A binding site built from strands and loops, with aromatic rings lying among histidines and charged side chains, poses an awkward chemical problem: a binder has to cover the greasy parts without stranding polar groups away from water. The target here was bleomycin resistance protein, and the binder was a nanobody. Every structure and binding outcome below was computed, not measured.

Target sequence: MPGNINTPSFGRACPILRIFDEAKAREFYVDFLGFSVDWEHRFGENFPLYMQISRAGLVLHLSGHHGDATPGSTVFVETVGVQTYQRELAAKDYTYMKPVVETLPWGKQMEVTDPFGNRIRFCERQEAKSA

Starting nanobody: QVQLQESGGGLVQAGGSLRLSCAASGNISRMNFMGWYRQAPGKEREFVASILPSGATDYADSVKGRFTISRDNAKNTVYLQMNSLKPEDTAVYYCAVVLVSIDPSELPEEYWGQGTQVTVSS

In silico complex, binder last:
């Protein structure tokens, strides 16, 4: 929906998450979470990675640059199919996390924590029960 | 198409200062990473300094504390303030701009300037 000067609209949000170890970031976001790498950039061979990853409409930036993003950020993501995603993740050999889906008053939520303390809450809203 | 024009190079005595500028023109409406590189005769091009849209900076160890990168987004210009210059800093200095986007269909585009000579005499 286009906005105008008097009625703004907002497009896609892209969280920028701080990372500290490139191999662990790829293991978590690409191998475990199943994100695709859209592109990556490095100013030189031994300098920090900056990477765009995406999956199913969610776009994230991962920044290894000091001061570029606050470590330990949390992102809340409205999700369809969270239990299916949990089963996919549970079938993988990711040693450090076995994610679970919690039933909360506002929906079913699966929280994952990356090696750097960033958290993503995949939450699927539940229909209200008939009284 | 983006064009980059470096300026501010020249001859300076050791211990002196220079300020390099790199003005970007053309189709530069996208978010961008900016950086400086240098190449001395007979050597490989090496990274000098970078600045991200957030203002986060990084420097090669050989220039930390002496060089400062900055940018003026209104002018699409990146600067390199070079203080306490040494003969080892003699090189052609290149600016580079990488255009990026959060749109997955828009791949990064990298552009380089033609270079500006910096010569530091002992």
């Amino acid at each position: 929906m286009p906005g105008n000067i008097n009625t703004p609209s907002f497009g896609r949000a892209c969280p920028i998450l701080r990372i500290f170890d490139e191999a662990k970031a790829r293991e978590f976001y690409v191998d475990f979470l199943g994100f695709s790498v859209d592109w990556e950039h490095r100013f030189g061979e031994n300098f920090p990675l900056y990477m765009q990853i995406s999956r199913a409409g969610l776009v994230l930036h991962l920044s290894g640059h000091h001061g570029d993003a606050t470590p330990g950020s949390t992102v809340f993501v409205e999700t369809v199919g969270v239990q299916t995603y949990q089963r996919e993740l549970a079938a993988k050999d990711y040693t450090y996390m076995k994610p679970v889906v919690e039933t909360l008053p506002w929906g079913k939520q699966m929280e994952v924590t990356d090696p750097f303390g960033n958290r993503i809450r995949f939450c699927e809203r539940q229909e209200a029960k008939s009284a | 198409q983006v064009q980059l024009q470096e300026s501010g190079g020249g001859l300076v005595q050791a211990g002196g200062s220079l300020r390099l500028s790199c003005a970007a023109s053309g189709n530069i409406s996208r978010m961008n990473f900016m950086g400086w590189y240098r190449q001395a005769p007979g050597k490989e091009r090496e990274f000098v300094a970078s600045i991200l849209p957030s203002g986060a900076t990084d420097y090669a160890d050989s220039v930390k504390g002496r060089f400062t990168i900055s940018r003026d987004n209104a002018k699409n210009t990146v600067y390199l303030q070079m203080n306490s210059l040494k003969p080892e800093d003699t090189a052609v200095y290149y600016c580079a701009v990488v255009l990026v986007s959060i749109d997955p269909s828009e791949l990064p585009e990298e552009y380089w300037g033609q270079g500006t000579q910096v010569t530091v005499s002992s």

Numbering runs sequentially along each chain, with no antibody scheme. Mutated residues are always the nanobody's. Each mutant was built on and compared with the reference, meaning the best design up to that point.

The first mutant changed aspartate 58 to threonine in CDR2, and predicted affinity improved over the starting design. Asp58 had only grazed the target's Phe47 and Pro48, whereas Thr58 packed against both and hydrogen-bonded to its His65. A neutral side chain with a methyl and a hydroxyl probably suited that mixed surface better than a carboxylate. This became the reference.

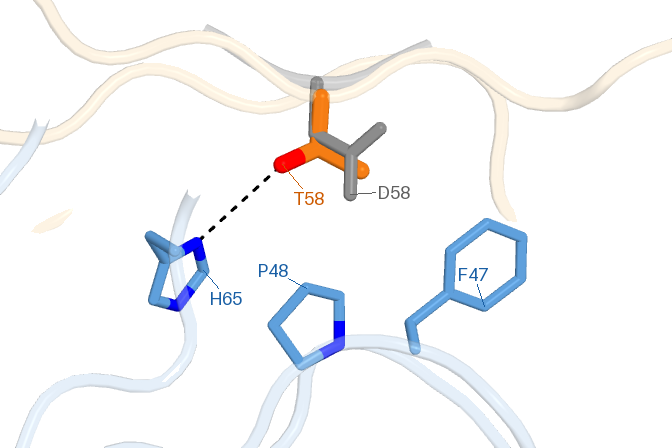
Aspartate 58 to threonine beside the target's Phe47, Pro48 and His65, with the old side chain gray, the new one orange and target residues blue. Dashes in these pictures mark polar contacts in a single prediction; a bond that most other predictions lack is treated as absent in the text.

Next came isoleucine 28 to leucine with methionine 34 to arginine, both in CDR1. In a word, the prediction was neutral. Position 28 made no lasting contact either way, and position 34 only brushed the target's Phe43 before and after. The nanobody's Leu52 picked up packing on that ring, to no evident benefit, and the reference stood.

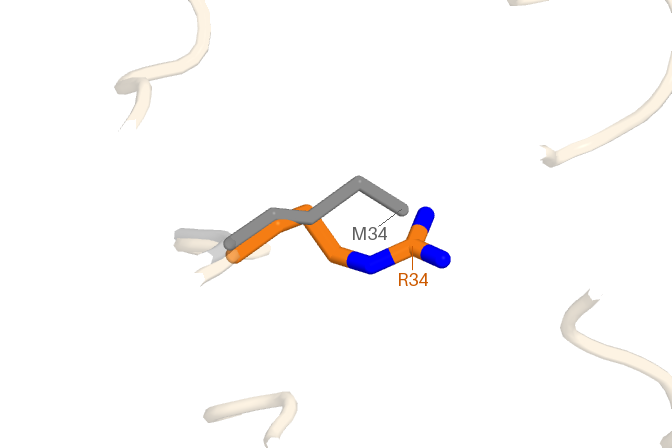
Methionine 34 to arginine, with no target residue near enough to draw.

Methionine 34 to arginine was then paired with threonine 58 to histidine. The computed verdict was strongly destabilizing for binding. Arg34 still just brushed the target's Phe43. His58 kept contact with the target's Pro48 and His65, hydrogen bond included, but lost its Phe47.

Elsewhere, the nanobody's Tyr37 stopped packing on target Phe43, and its Leu52 and Ala56 came off target Asp68. New contacts from Leu52, Ser101 and Pro104 to the target's Phe43, Trp39 and Asp38, respectively, did not compensate. Since Arg34 had been tolerated earlier, I suspected the bulkier histidine, though it was never tested alone.

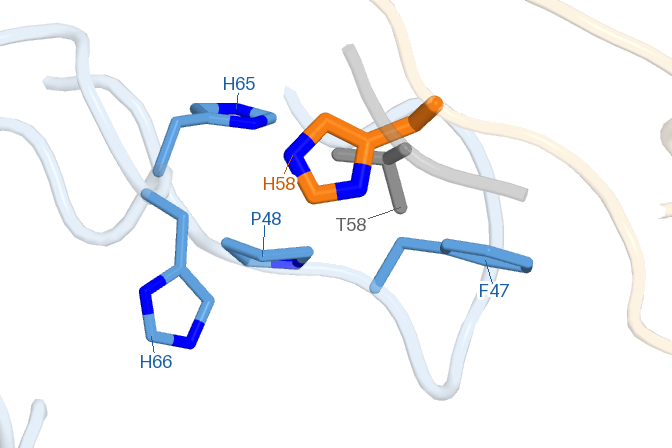
Threonine 58 to histidine near the target's Phe47, Pro48, His65 and His66.

With serine 54 to asparagine plus alanine 56 to histidine in CDR2, predicted affinity fell far below the reference. Ser54 had hydrogen-bonded to the target's Asp68, and Ala56 had packed against it. The mutant had no reliable pose from which to read new contacts. Both replacements were larger, so crowding was plausible, but I couldn't divide the blame.

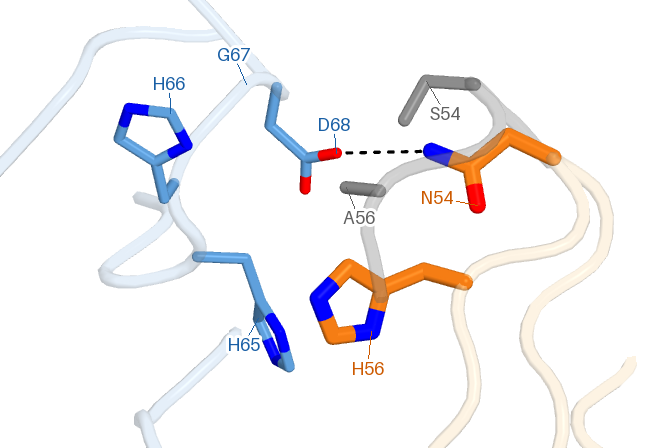
Serine 54 to asparagine and alanine 56 to histidine by the target loop from His65 to Asp68.

For serine 54 to leucine alone, I'd sum up the prediction as much worse. The hydrogen bond to the target's Asp68 disappeared, and leucine hardly reached that residue. A hydrocarbon side chain cannot donate to a carboxylate, so this site seemed to favor a small donor.

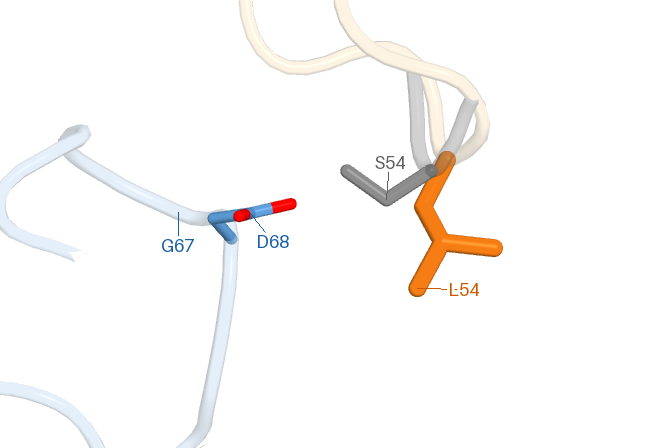
Serine 54 to leucine beside the target's Gly67 and Asp68.

Over in CDR3, valine 100 to asparagine was judged strongly destabilizing for predicted binding. Val100 had packed on the target's Trp39, and the mutant could not be docked with confidence. Asparagine is similar in size but polar, which suggested that the indole needed a nonpolar partner.

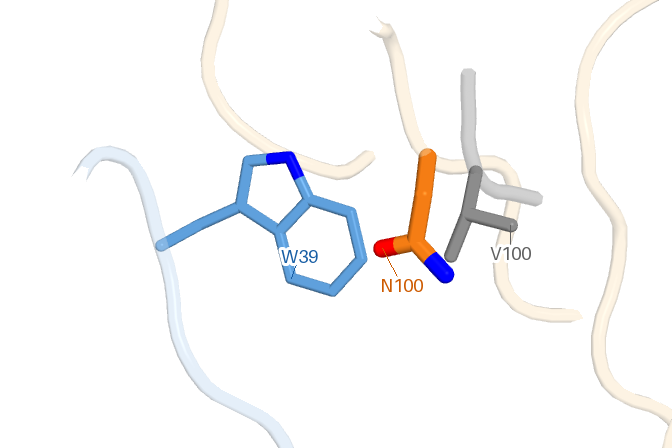
Valine 100 to asparagine next to the target's Trp39.

Methionine 31 to arginine in CDR1 came with serine 105 to glycine in CDR3, and modelled affinity rose above the reference. Met31 had grazed the target's His61, while Arg31 lightly touched its Ile16, Tyr50 and His61. Neither residue at 105 made a steady contact, but neighboring Pro104 gained packing on the target's Arg12.

Glycine may have let the loop settle differently, or arginine's reach may have helped, and nothing separated the two. Both were carried forward with Thr58 as the new reference, in which Thr58's only firm contact was the target's Phe47.

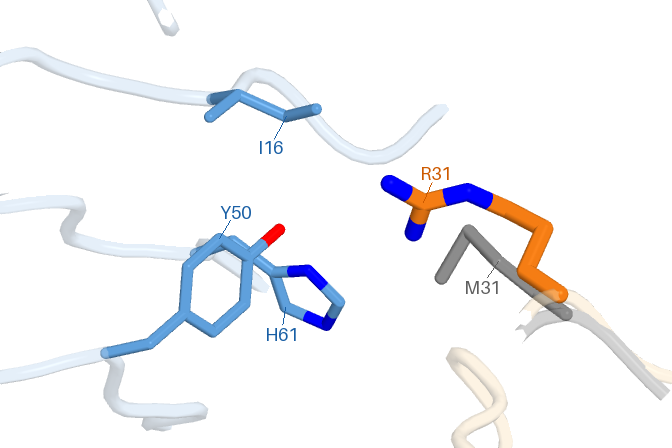
Methionine 31 to arginine near the target's Ile16, Tyr50 and His61.

Alanine 56 to valine together with threonine 58 to histidine came out, in short, far worse in the prediction. The original residues had packed on the target's Asp68 and Phe47, respectively, and no trustworthy pose remained. Both mutations added bulk to CDR2. His58 had already appeared in a poor mutant, so this said little about valine itself.

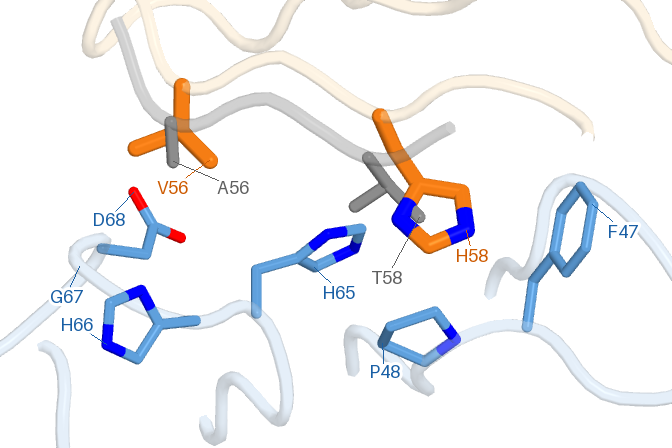
Alanine 56 to valine and threonine 58 to histidine near the target's Phe47, Pro48 and His65 to Asp68.

The verdict on alanine 56 to arginine was that it severely destabilized predicted binding. A salt bridge with the target's Asp68 might have looked attractive, but alanine's packing there gave way to an uncertain pose. I inferred that there was too little room for a long side chain, whatever its charge.

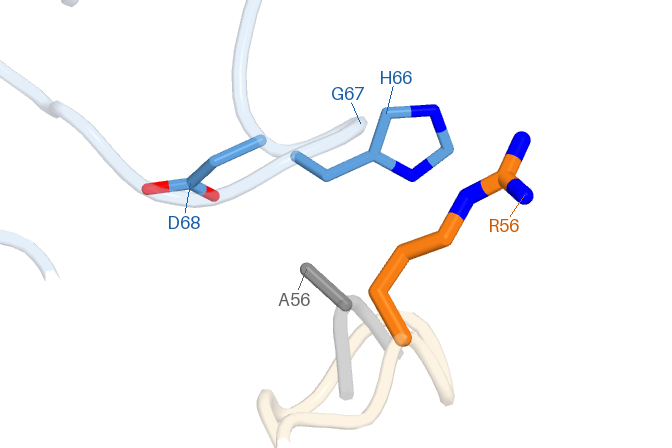
Alanine 56 to arginine beside the target's His66, Gly67 and Asp68.

After valine 98 to asparagine and isoleucine 102 to aspartate in CDR3, expected affinity was greatly diminished. Val98 had rested on the target's His41, and Ile102 on its Arg12 and Cys14. No convincing pose emerged, even with an acid available for that arginine. Losing nonpolar packing was the likely cost, though either mutation could have been responsible.

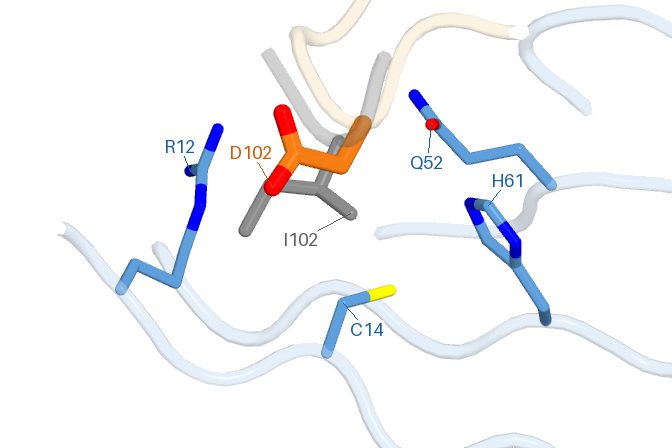
Isoleucine 102 to aspartate among the target's Arg12, Cys14, Gln52 and His61.

My word for glutamate 106 to lysine in CDR3 would be neutral, as far as the prediction went. Both side chains only skimmed the target's Trp39, so the charge reversal was probably too peripheral to matter. The reference was unchanged.

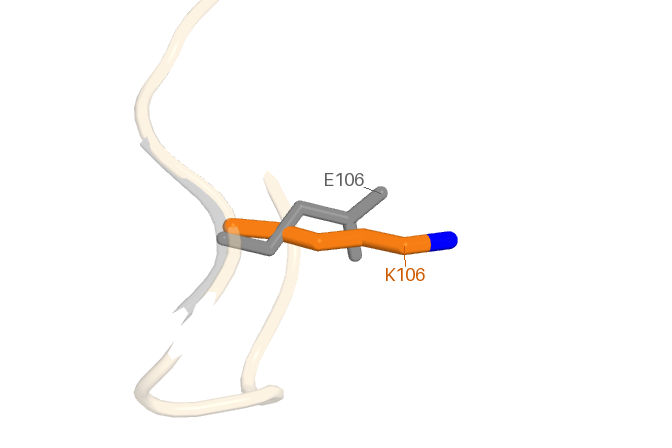
Glutamate 106 to lysine, with no target residue close enough to show.

Tyrosine 59 to lysine in CDR2 was likewise computed to be neutral for binding. Tyrosine had made only glancing contact with the target's Phe47, as did lysine, so the ring had apparently contributed little. This mutation was not kept.

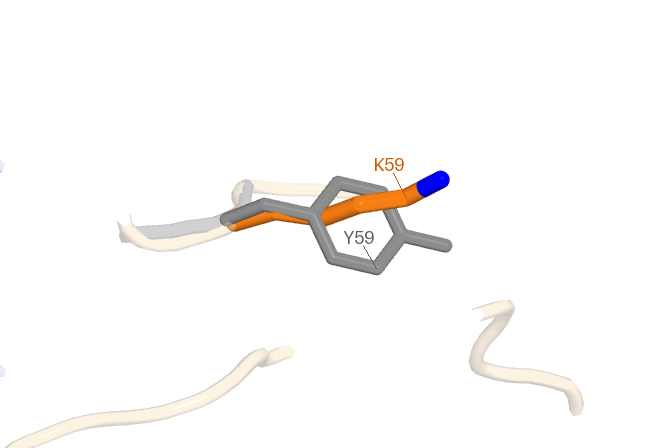
Tyrosine 59 to lysine, with no target residue within drawing range.

With serine 50 to aspartate in CDR2 and proline 108 to histidine in CDR3, predicted affinity dropped sharply. The nanobody's Ser50 had packed on target Phe43 and its Pro108 on target Trp39, but the mutant lacked a credible pose. Burying a charge against a phenyl ring could have done it, as could replacing a compact, rigid proline.

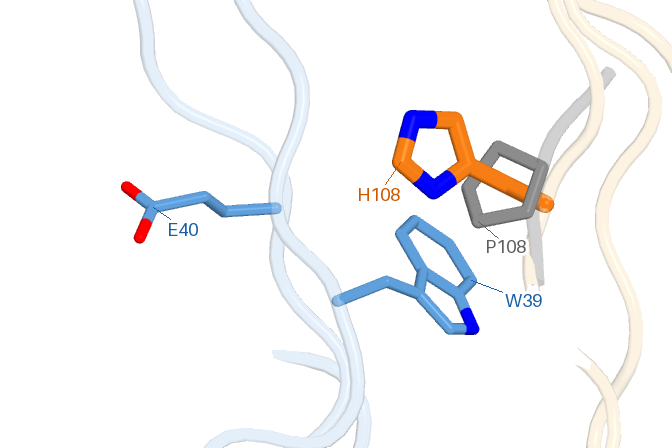
Proline 108 to histidine near the target's Trp39 and Glu40.

Summed up briefly, valine 100 to glycine was predicted to be much worse. It removed the side chain that had packed on the target's Trp39, and the pose became unreliable. Glycine might also have loosened the loop, but lost hydrophobic contact was the simplest explanation shared with the asparagine mutant.

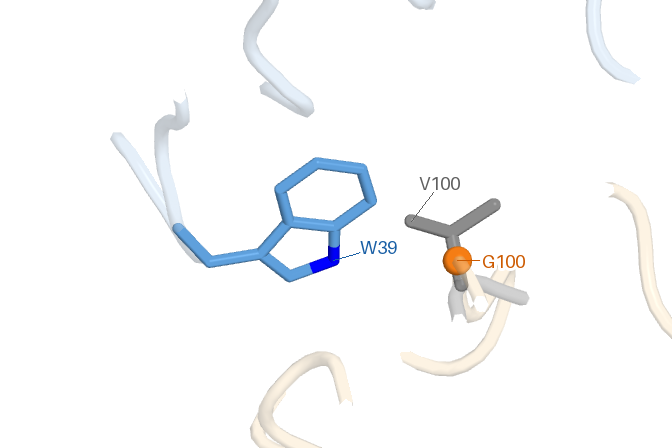
Valine 100 to glycine beside the target's Trp39.

For alanine 56 to serine, the modelled verdict was neutral. Serine preserved the packing on the target's Asp68 and added a hydrogen bond to the backbone of its His66. Staying small probably let it fit, while the new bond may only have repaid the cost of taking the hydroxyl out of water. The reference kept alanine.

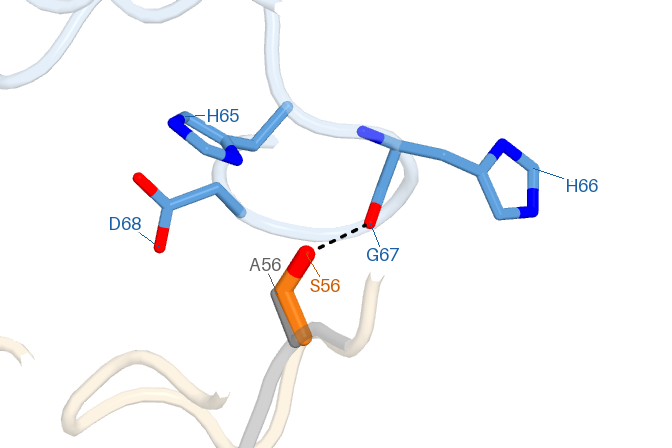
Alanine 56 to serine against the target's His65, His66, Gly67 and Asp68.

The best design overall therefore carried aspartate 58 to threonine, methionine 31 to arginine and serine 105 to glycine. It was predicted to bind far better than the starting nanobody, with moderate confidence in the interface.

Final nanobody: QVQLQESGGGLVQAGGSLRLSCAASGNISRRNFMGWYRQAPGKEREFVASILPSGATTYADSVKGRFTISRDNAKNTVYLQMNSLKPEDTAVYYCAVVLVSIDPGELPEEYWGQGTQVTVSS

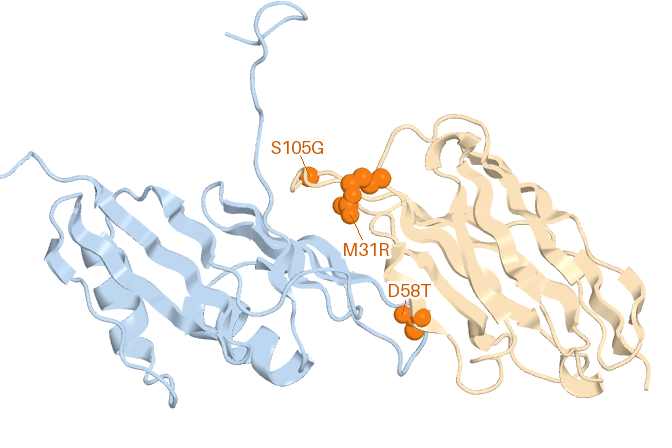
The final complex, with the target pale blue, the nanobody pale orange and the mutated side chains as orange spheres.

For this target, the predictions favored nonpolar cover on its rings. The nanobody's Val100 and Pro108 lay on target Trp39, Val98 on His41, and Ile102 and Pro104 around Arg12. Its Phe33, Tyr37, Phe47 and Ser50 surrounded target Phe43, and its Leu52 lay against target Tyr50, His65 and Asp68, although only Ser50 of that group was mutated.

In CDR2, the predictions favored small side chains: serine at 54 to hydrogen-bond with the target's Asp68, alanine or serine at 56, and threonine at 58 against its Phe47. Arg31 and Gly105 were favored as a pair, and peripheral positions 59 and 106 tolerated lysine. They argued against adding bulk at 54 or 56, removing the hydrophobic side chain at 100 and, on the weaker evidence of double mutants, placing histidine at 58 or more polar groups at 50, 98, 102 and 108.